A binder for this site on a bacterial winged helix-turn-helix transcriptional regulator faces a chemically mixed surface. Acidic and basic side chains lie close together, among aromatic rings and exposed backbone groups, so a charge that attracts one target residue may repel its neighbour.

Target sequence: MNSKPEKIIFKGHIRLALSVLGGKWKLEILYYLRQATLRFSELQELMPEVRQKVLTEQLRELEHDGLVTRTVYAEVPPRVEYGATPYAHALLPVLEMLCDWGQEHEKRTEALAAAKEAQESR

Starting minibinder, 86 residues: MEELIEKFLKMHKELKEEYSKKGDPEAVDKVFDEVLESFKRNVKYVKSEKQLKEKLKINFKVLSRRLNEVGVKDVDSEELFEILLQ

Backbone model:
């Protein structure tokens, strides 16, 4: 082997995807908003562990990134609803593939741990 | 899966007619129309019956909550979902 290993340089695309979808709550928010158009209070009831300020910030970021719509209906009092965009719905296959990979990784990790434990117990 | 969608649409219409008698008809009809509009917008992305059932569970929860806000109390979203699956 006579060539230098090339430095592995990520294109910005994977890093960009993680910057948009990363974090603890955004994928769960998108899970619910792909099911139904929800008011903030309805989403909060589905995600009671998330503090209101955090949920607000996550929704703003998702709206900014084009994954969530926020609609204000002019009634008294005003009704505000959140929904998933077509762009967010298109992500579902990607998320399912990541889930499948994560499950496979967990199985491999558990199998390696079990084999190591059995060897040590001999 | 089309069978379950058709059952939901029929049940939704029947519940709308029933519950409009129990509260302000205009407010109740608006709630049912909002939930149906949301369902129709989102159902086109469904790829499996499992995904459809997940959407239906959430849609019944929203229906129950919004009916409560307009004065129709004690709507059990889980019971409605189970009736649909029968």
């Amino acid at each position: 082997m006579n060539s230098k290993p090339e430095k592995i340089i990520f294109k910005g695309h994977i890093r960009l995807a993680l910057s948009v979808l990363g974090g603890k709550w955004k994928l769960e928010i998108l899970y619910y908003l792909r099911q139904a158009t929800l008011r903030f209070s309805e989403l909060q009831e589905l995600m009671p562990e998330v503090r209101q300020k955090v949920l607000t910030e996550q929704l703003r970021e998702l709206e900014h990134d084009g994954l969530v719509t926020r609609t204000v209906y002019a009634e008294v009092p005003p009704r505000v609803e959140y929904g998933a965009t077509p762009y967010a719905h298109a992500l579902l296959p990607v998320l399912e593939m990541l889930c499948d990979w994560g499950q496979e990784h967990e199985k491999r990790t558990e199998a390696l741990a079990a084999a190591k434990e059995a060897q040590e117990s001999r | 899966m089309e069978e379950l969608i058709e059952k939901f649409l029929k049940m939704h219409k029947e519940l709308k007619e029933e519950y409009s008698k129990k509260g302000d008809p205009e407010a109740v009809d608006k709630v049912f129309d909002e939930v149906l509009e949301s369902f129709k917008r989102n159902v086109k992305y469904v790829k499996s019956e499992k995904q459809l059932k997940e959407k239906l569970k959430i849609n019944f929860k929203v229906l129950s909550r919004r009916l409560n806000e307009v004065g129709v109390k004690d709507v059990d979203s889980e019971e409605l979902f189970e009736i649909l699956l029968q």

All structures and binding outcomes here are computed predictions, not measurements. The binder meets the site with helices 2 and 3. Each design is compared with the incumbent, the best design so far, and residues belong to the binder unless marked as the target's.

The first design, R66G with E69Q in helix 3, is a heavy loser for predicted binding. In the incumbent, R66 forms salt bridges with target E42 and E81 and hydrogen-bonds to the backbone of target T37, while E69 pairs with target R39. The variant has no reliable pose. Lost charge pairing is a plausible cause, as is glycine's tendency to loosen helices.

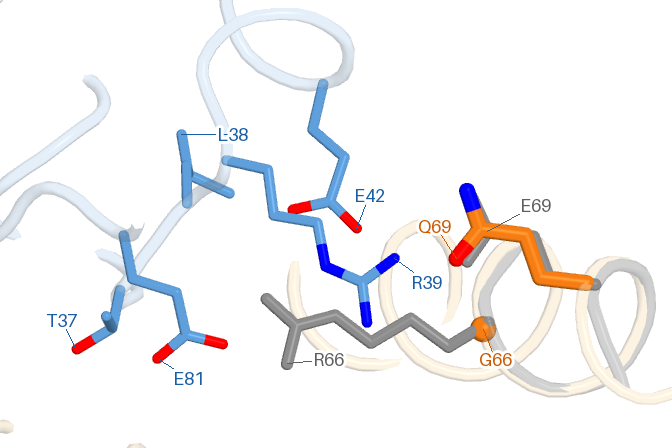
R66G and E69Q overlaid on the earlier pose, with old side chains gray, new ones orange, and target residues including R39, E42 and E81 blue. Throughout, dashed lines are the polar contacts of just the one model drawn; the text goes by what most predictions agree on, which may be fewer bonds.

The predicted effect of R41F in helix 2 with R66Y is strongly negative. Phenylalanine cannot reproduce the hydrogen bond from R41 to target T37, and tyrosine has no charge to offer target E42 and E81. Either loss could explain why the binder cannot be placed with confidence.

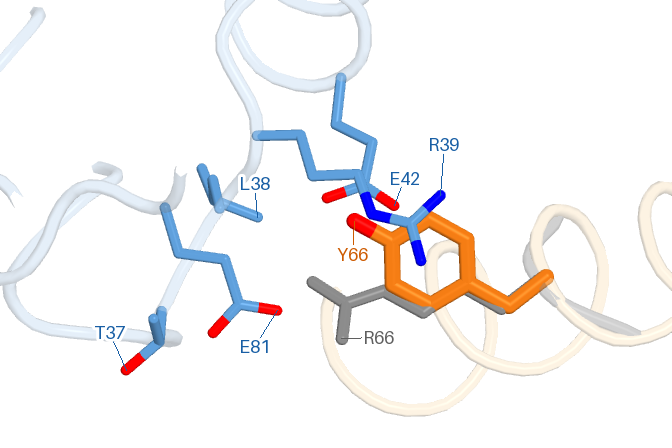
R66Y overlaid on the earlier pose, near target T37, R39, E42 and E81.

N68K, in helix 3, is predicted to leave binding about unchanged. Neither side chain keeps a contact with the target, so the added charge presumably finds no partner. The change is not kept.

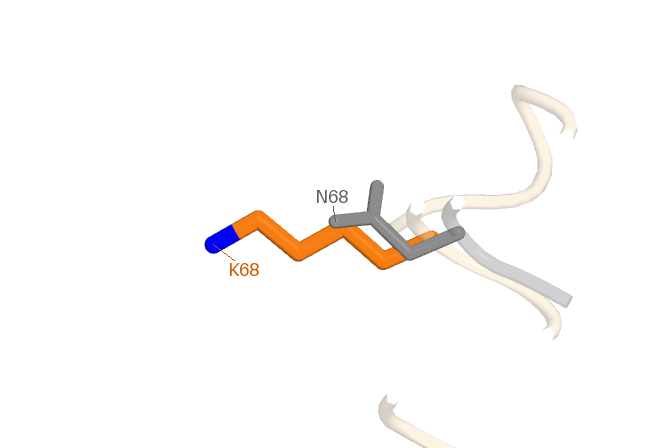
N68K, with no target residue near enough to draw.

N42M, in helix 2, is classed as affinity-reducing in the prediction. N42 rests against target Q35 and hydrogen-bonds to target H89. Methionine is longer and lacks the amide, so it may fit this spot poorly, although its placement is too uncertain to confirm that.

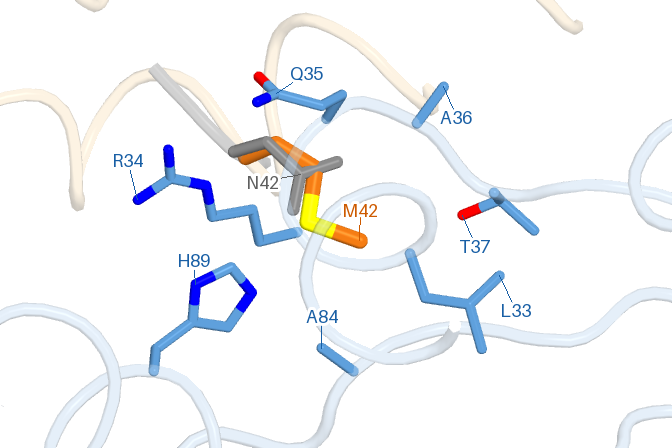
N42M among target residues including Q35, A36 and H89.

For E34K in helix 2 with I58W and N59D in helix 3, the model indicates severely impaired binding. E34K reverses a charge that pairs with target R79, I58W adds bulk where isoleucine lies against target Y32 and Q35, and N59D removes the amide that bonds to the backbone of target Q35. No dependable pose emerges, and the three effects cannot be separated.

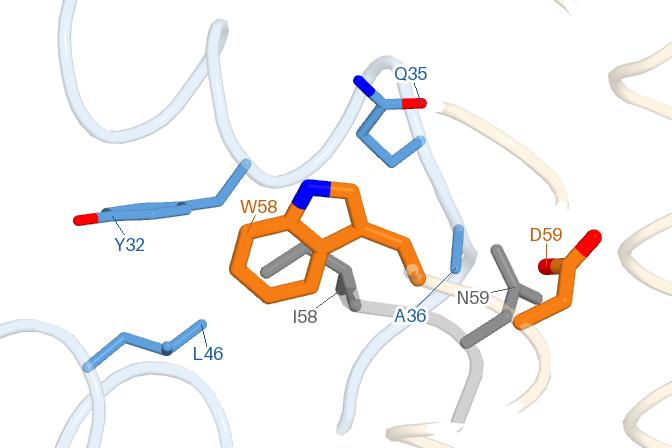
I58W and N59D beside target Y32, Q35, A36 and L46.

For R41H alone, the computed call is far worse. R41 hydrogen-bonds to target T37, whereas the histidine variant has no settled position. Histidine is shorter and mostly neutral, which suggests that this position needs arginine's reach or charge, and phenylalanine likewise offered neither.

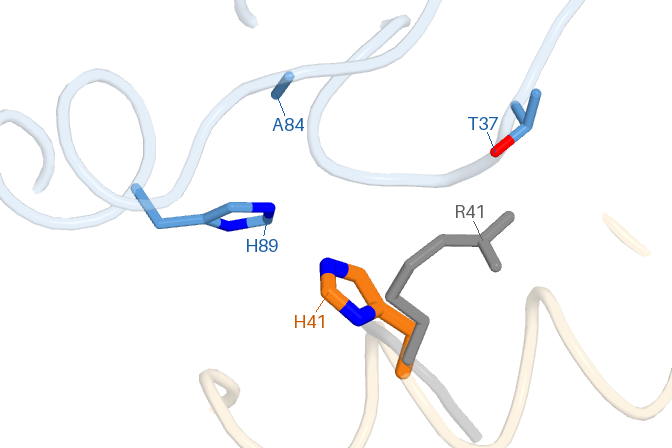
R41H overlaid on the earlier pose, near target T37, A84 and H89.

Y45I in helix 2 with Q51L in helix 3 loses by a wide margin in predicted binding. The changes remove a ring that lies against target H89 and an amide that hydrogen-bonds to target E96. Aliphatic side chains probably substitute poorly for one or both, but their contacts are unresolved.

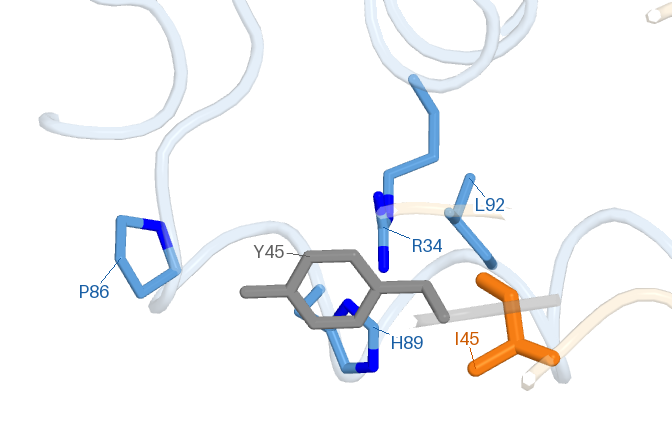
Y45I near target R34, P86, H89 and L92.

The computed effect of E34L, I58P and R65A together is negative. Leucine cannot form a salt bridge with target R79, and alanine gives up the bonds from R65, in helix 3, to target S41, E42 and E45. Proline may also distort that helix. Without a trustworthy pose, each remains a possible cause.

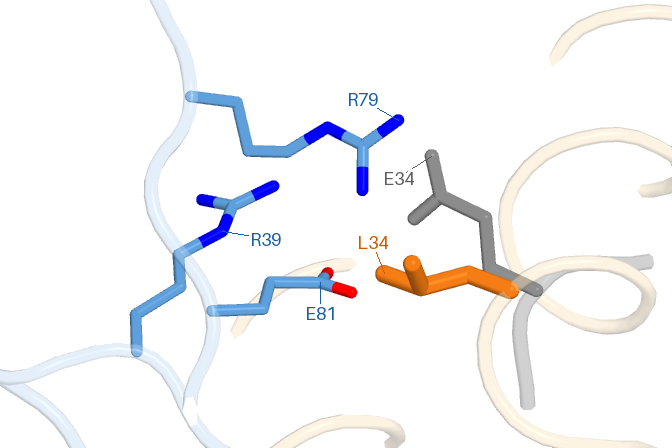
E34L overlaid on the earlier pose, near target R39, R79 and E81.

E49L with K55V, both in helix 3, is predicted to strengthen binding, and this design replaces the start as the incumbent. Position 49 has no lasting target contact before or after. V55 still lies against target Q35 but gives up lysine's hydrogen bond to the backbone of target R34. Nearby, E54 gains a salt bridge with target R34, and I58 trades target Y32 for A36. Removing a positive charge beside the target arginine may favor the new pairing, although neither change is tested alone.

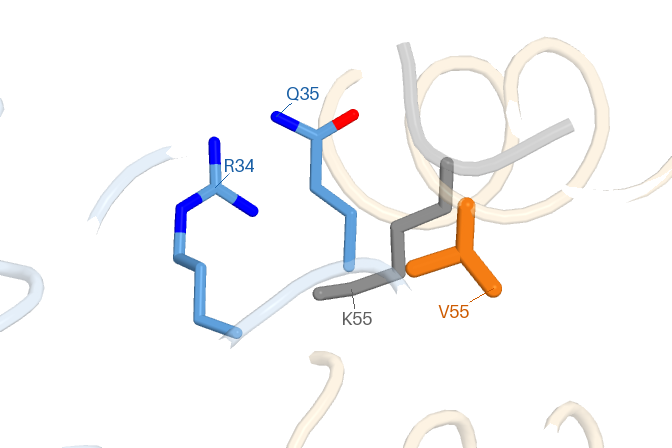
K55V beside target R34 and Q35.

The helix 2 combination K30N, N42K and Y45W is classed as strongly reducing predicted affinity. In the incumbent, K30 pairs with target E75, N42 sits against target Q35 and A36, and Y45 covers target P86 and H89. The variant cannot be positioned reliably. Larger side chains may crowd the two packing sites, and asparagine cannot keep the salt bridge.

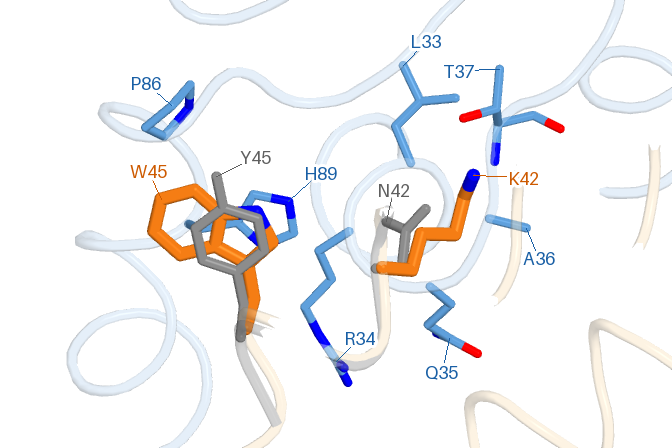
N42K and Y45W overlaid on the earlier pose, near target Q35, A36, P86 and H89.

For K30I alone, the model indicates impaired binding. Isoleucine makes no persistent contact, whereas lysine reaches target E75. The link to that loop appears to be worth more than relief from the like charge of target R79.

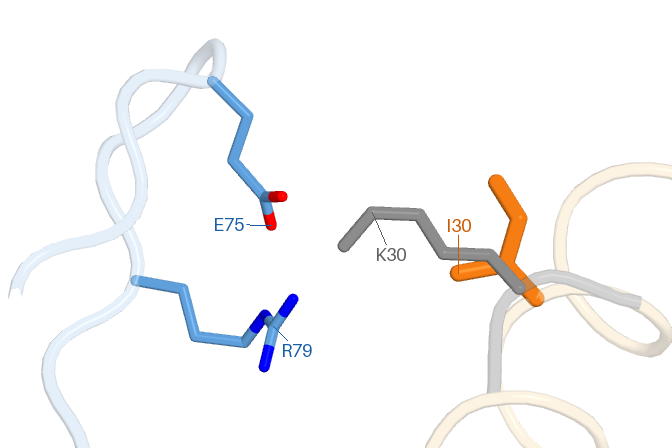
K30I near target E75 and R79.

For E54L, K61W and R66A, all in helix 3, the predicted result is far worse. The design removes the charges that pair with target R34, E42 and E81, and puts tryptophan where K61 only grazes target L46. Its pose is uncertain. Every replacement of R66 so far accompanies a large loss, which implicates that arginine without isolating it.

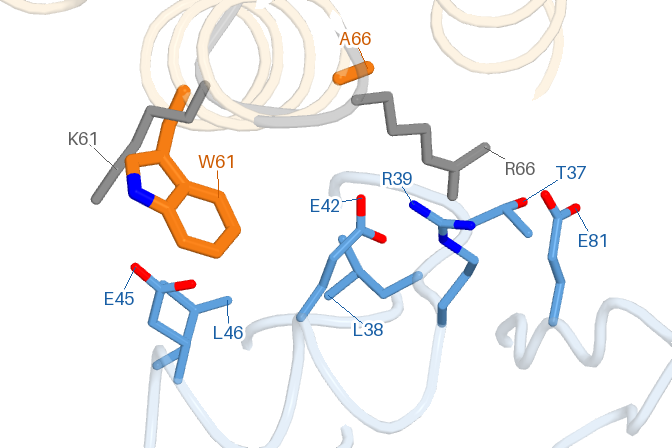
R66A and K61W near target residues including R39, E42, L46 and E81.

E18Y in helix 1 with E34H and N42A is neutral for predicted binding, and the incumbent stays. Position 18 does not engage the target. H34 exchanges salt bridges with target R39 and R79 for packing and a backbone hydrogen bond at target T37. A42 still touches target Q35, while K30 loses its pairing with target E75. Gains and losses may cancel, and position 42 seems to accept a small residue more readily than a long one.

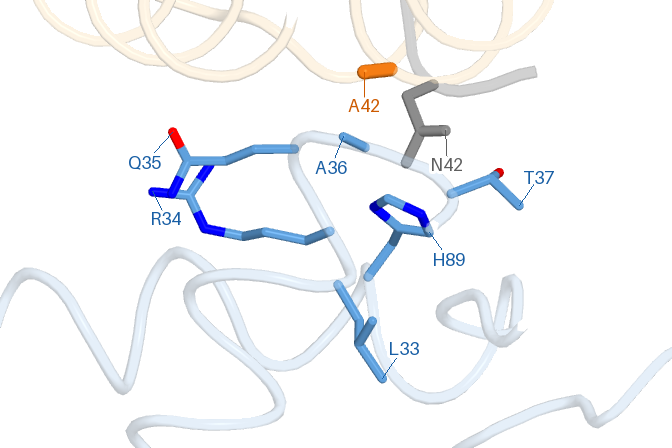
N42A among target residues including Q35, A36 and H89.

The modelled effect of I58M on binding is positive, and the change is carried forward. Isoleucine contacts target Q35 and A36, whereas methionine spans target Y32, Q35 and L46. Its longer, flexible, unbranched chain probably reaches the aromatic ring and the leucine together, burying more nonpolar surface without the bulk of tryptophan.

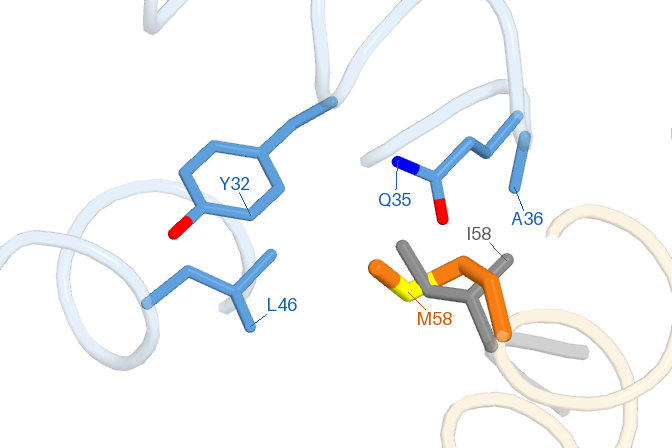
I58M beside target Y32, Q35, A36 and L46.

K30R, E34R and R65K together are predicted to weaken binding. Both new arginines form salt bridges with target E75, and binder R34 also lies against target Y73. K65 keeps the salt bridge to target E45 but loses the one to target E42 and the hydrogen bond to target S41, and M58 slips off target Y32. These losses along helix 3 may outweigh the new loop contacts.

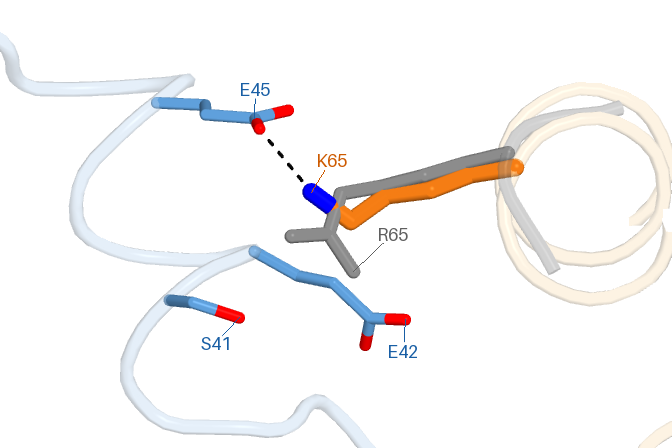
R65K beside target S41, E42 and E45.

N59Q with R65K is classed by the prediction as strongly affinity-reducing. N59 has no stable contact in this incumbent, while R65 bonds to target S41, E42 and E45. Lysine's single amine may be unable to span that patch as a guanidinium group does. With no secure pose, however, the contacts do not explain the size of the drop.

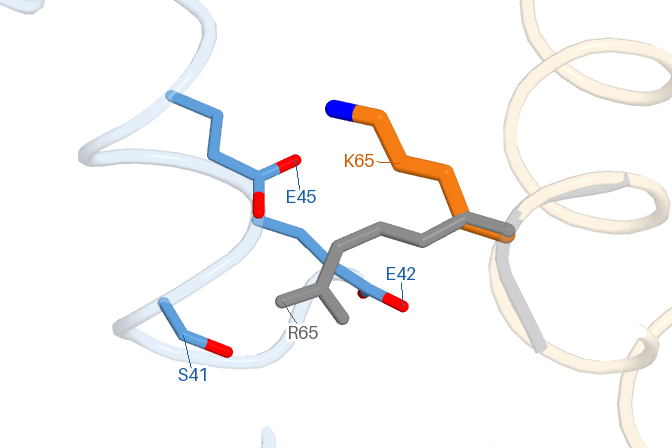
R65K overlaid on the earlier pose, near target S41, E42 and E45.

For K30R, E34R and N59Q, the model indicates improved binding, and all three changes enter the incumbent. E34 had paired with target R39 and R79, but close to the like charges of target E75 and E81. Binder R34 instead lies against target Y73 and pairs with target E75, which R30 now touches without a salt bridge. Q59 reaches the backbone of target Q35 with a hydrogen bond. No single change can be credited, but the result points to R65K as the likely liability in the two preceding designs.

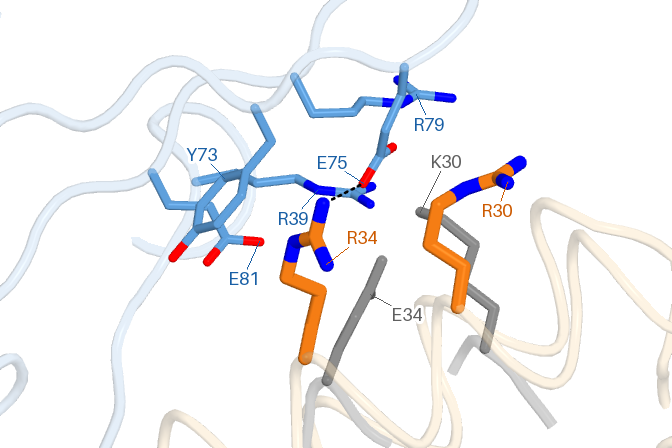
E34R and K30R near target R39, Y73, E75, R79 and E81.

For Y45V, the computed call is far worse, and the change is discarded. Valine still touches target H89 but no longer reaches target P86. A broad ring appears necessary to cover both, which is consistent with the earlier design containing Y45I.

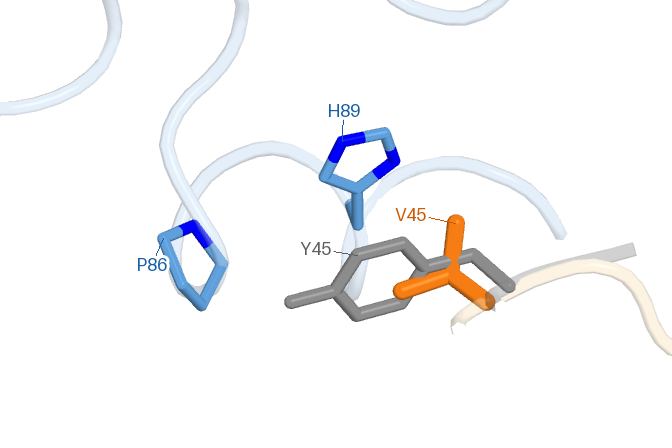
Y45V beside target P86 and H89.

The best design overall carries K30R, E34R, E49L, K55V, I58M and N59Q. It is predicted to bind far better than the start, and its interface is modelled with confidence.

Final sequence: MEELIEKFLKMHKELKEEYSKKGDPEAVDRVFDRVLESFKRNVKYVKSLKQLKEVLKMQFKVLSRRLNEVGVKDVDSEELFEILLQ

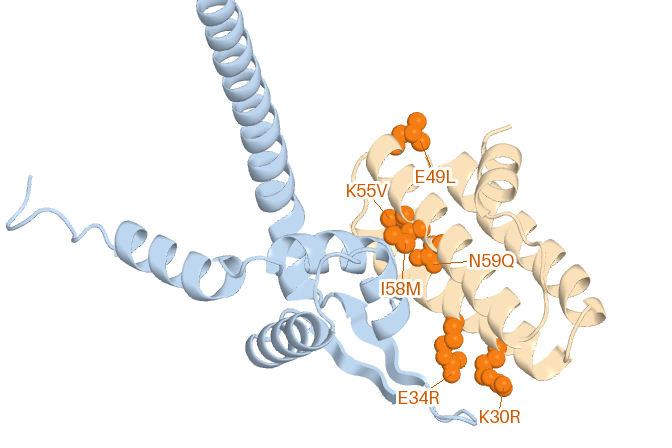
The whole final complex, with the target pale blue, the binder pale orange and side chains that differ from the start as orange spheres.

On helix 3, the predictions favor arginines at 65 and 66, which together engage target S41, E42, E45 and E81, and glutamates at 54 and 69 opposite target R34 and R39. They favor flexible methionine at 58 against target Y32, Q35, A36 and L46. V55 and Q59 suit the region around target Q35, although their support comes only from combined changes.

On helix 2, they favor long basic side chains at 30 and 34 toward the target loop bearing Y73 and E75, with S38 bonding to the backbone of target T37. Position 41 is best left as arginine, which in the final model bonds to target T69 and the backbone of target A84. Position 42 suits a compact residue, and position 45 a tyrosine across target P86 and H89.

Single changes argue against isoleucine at 30, histidine at 41, methionine at 42 and valine at 45. Combined changes also warn against replacing R65 or R66, even when lysine at 65 preserves the charge. In these predictions, the reach and shape of a side chain appear to matter alongside its charge.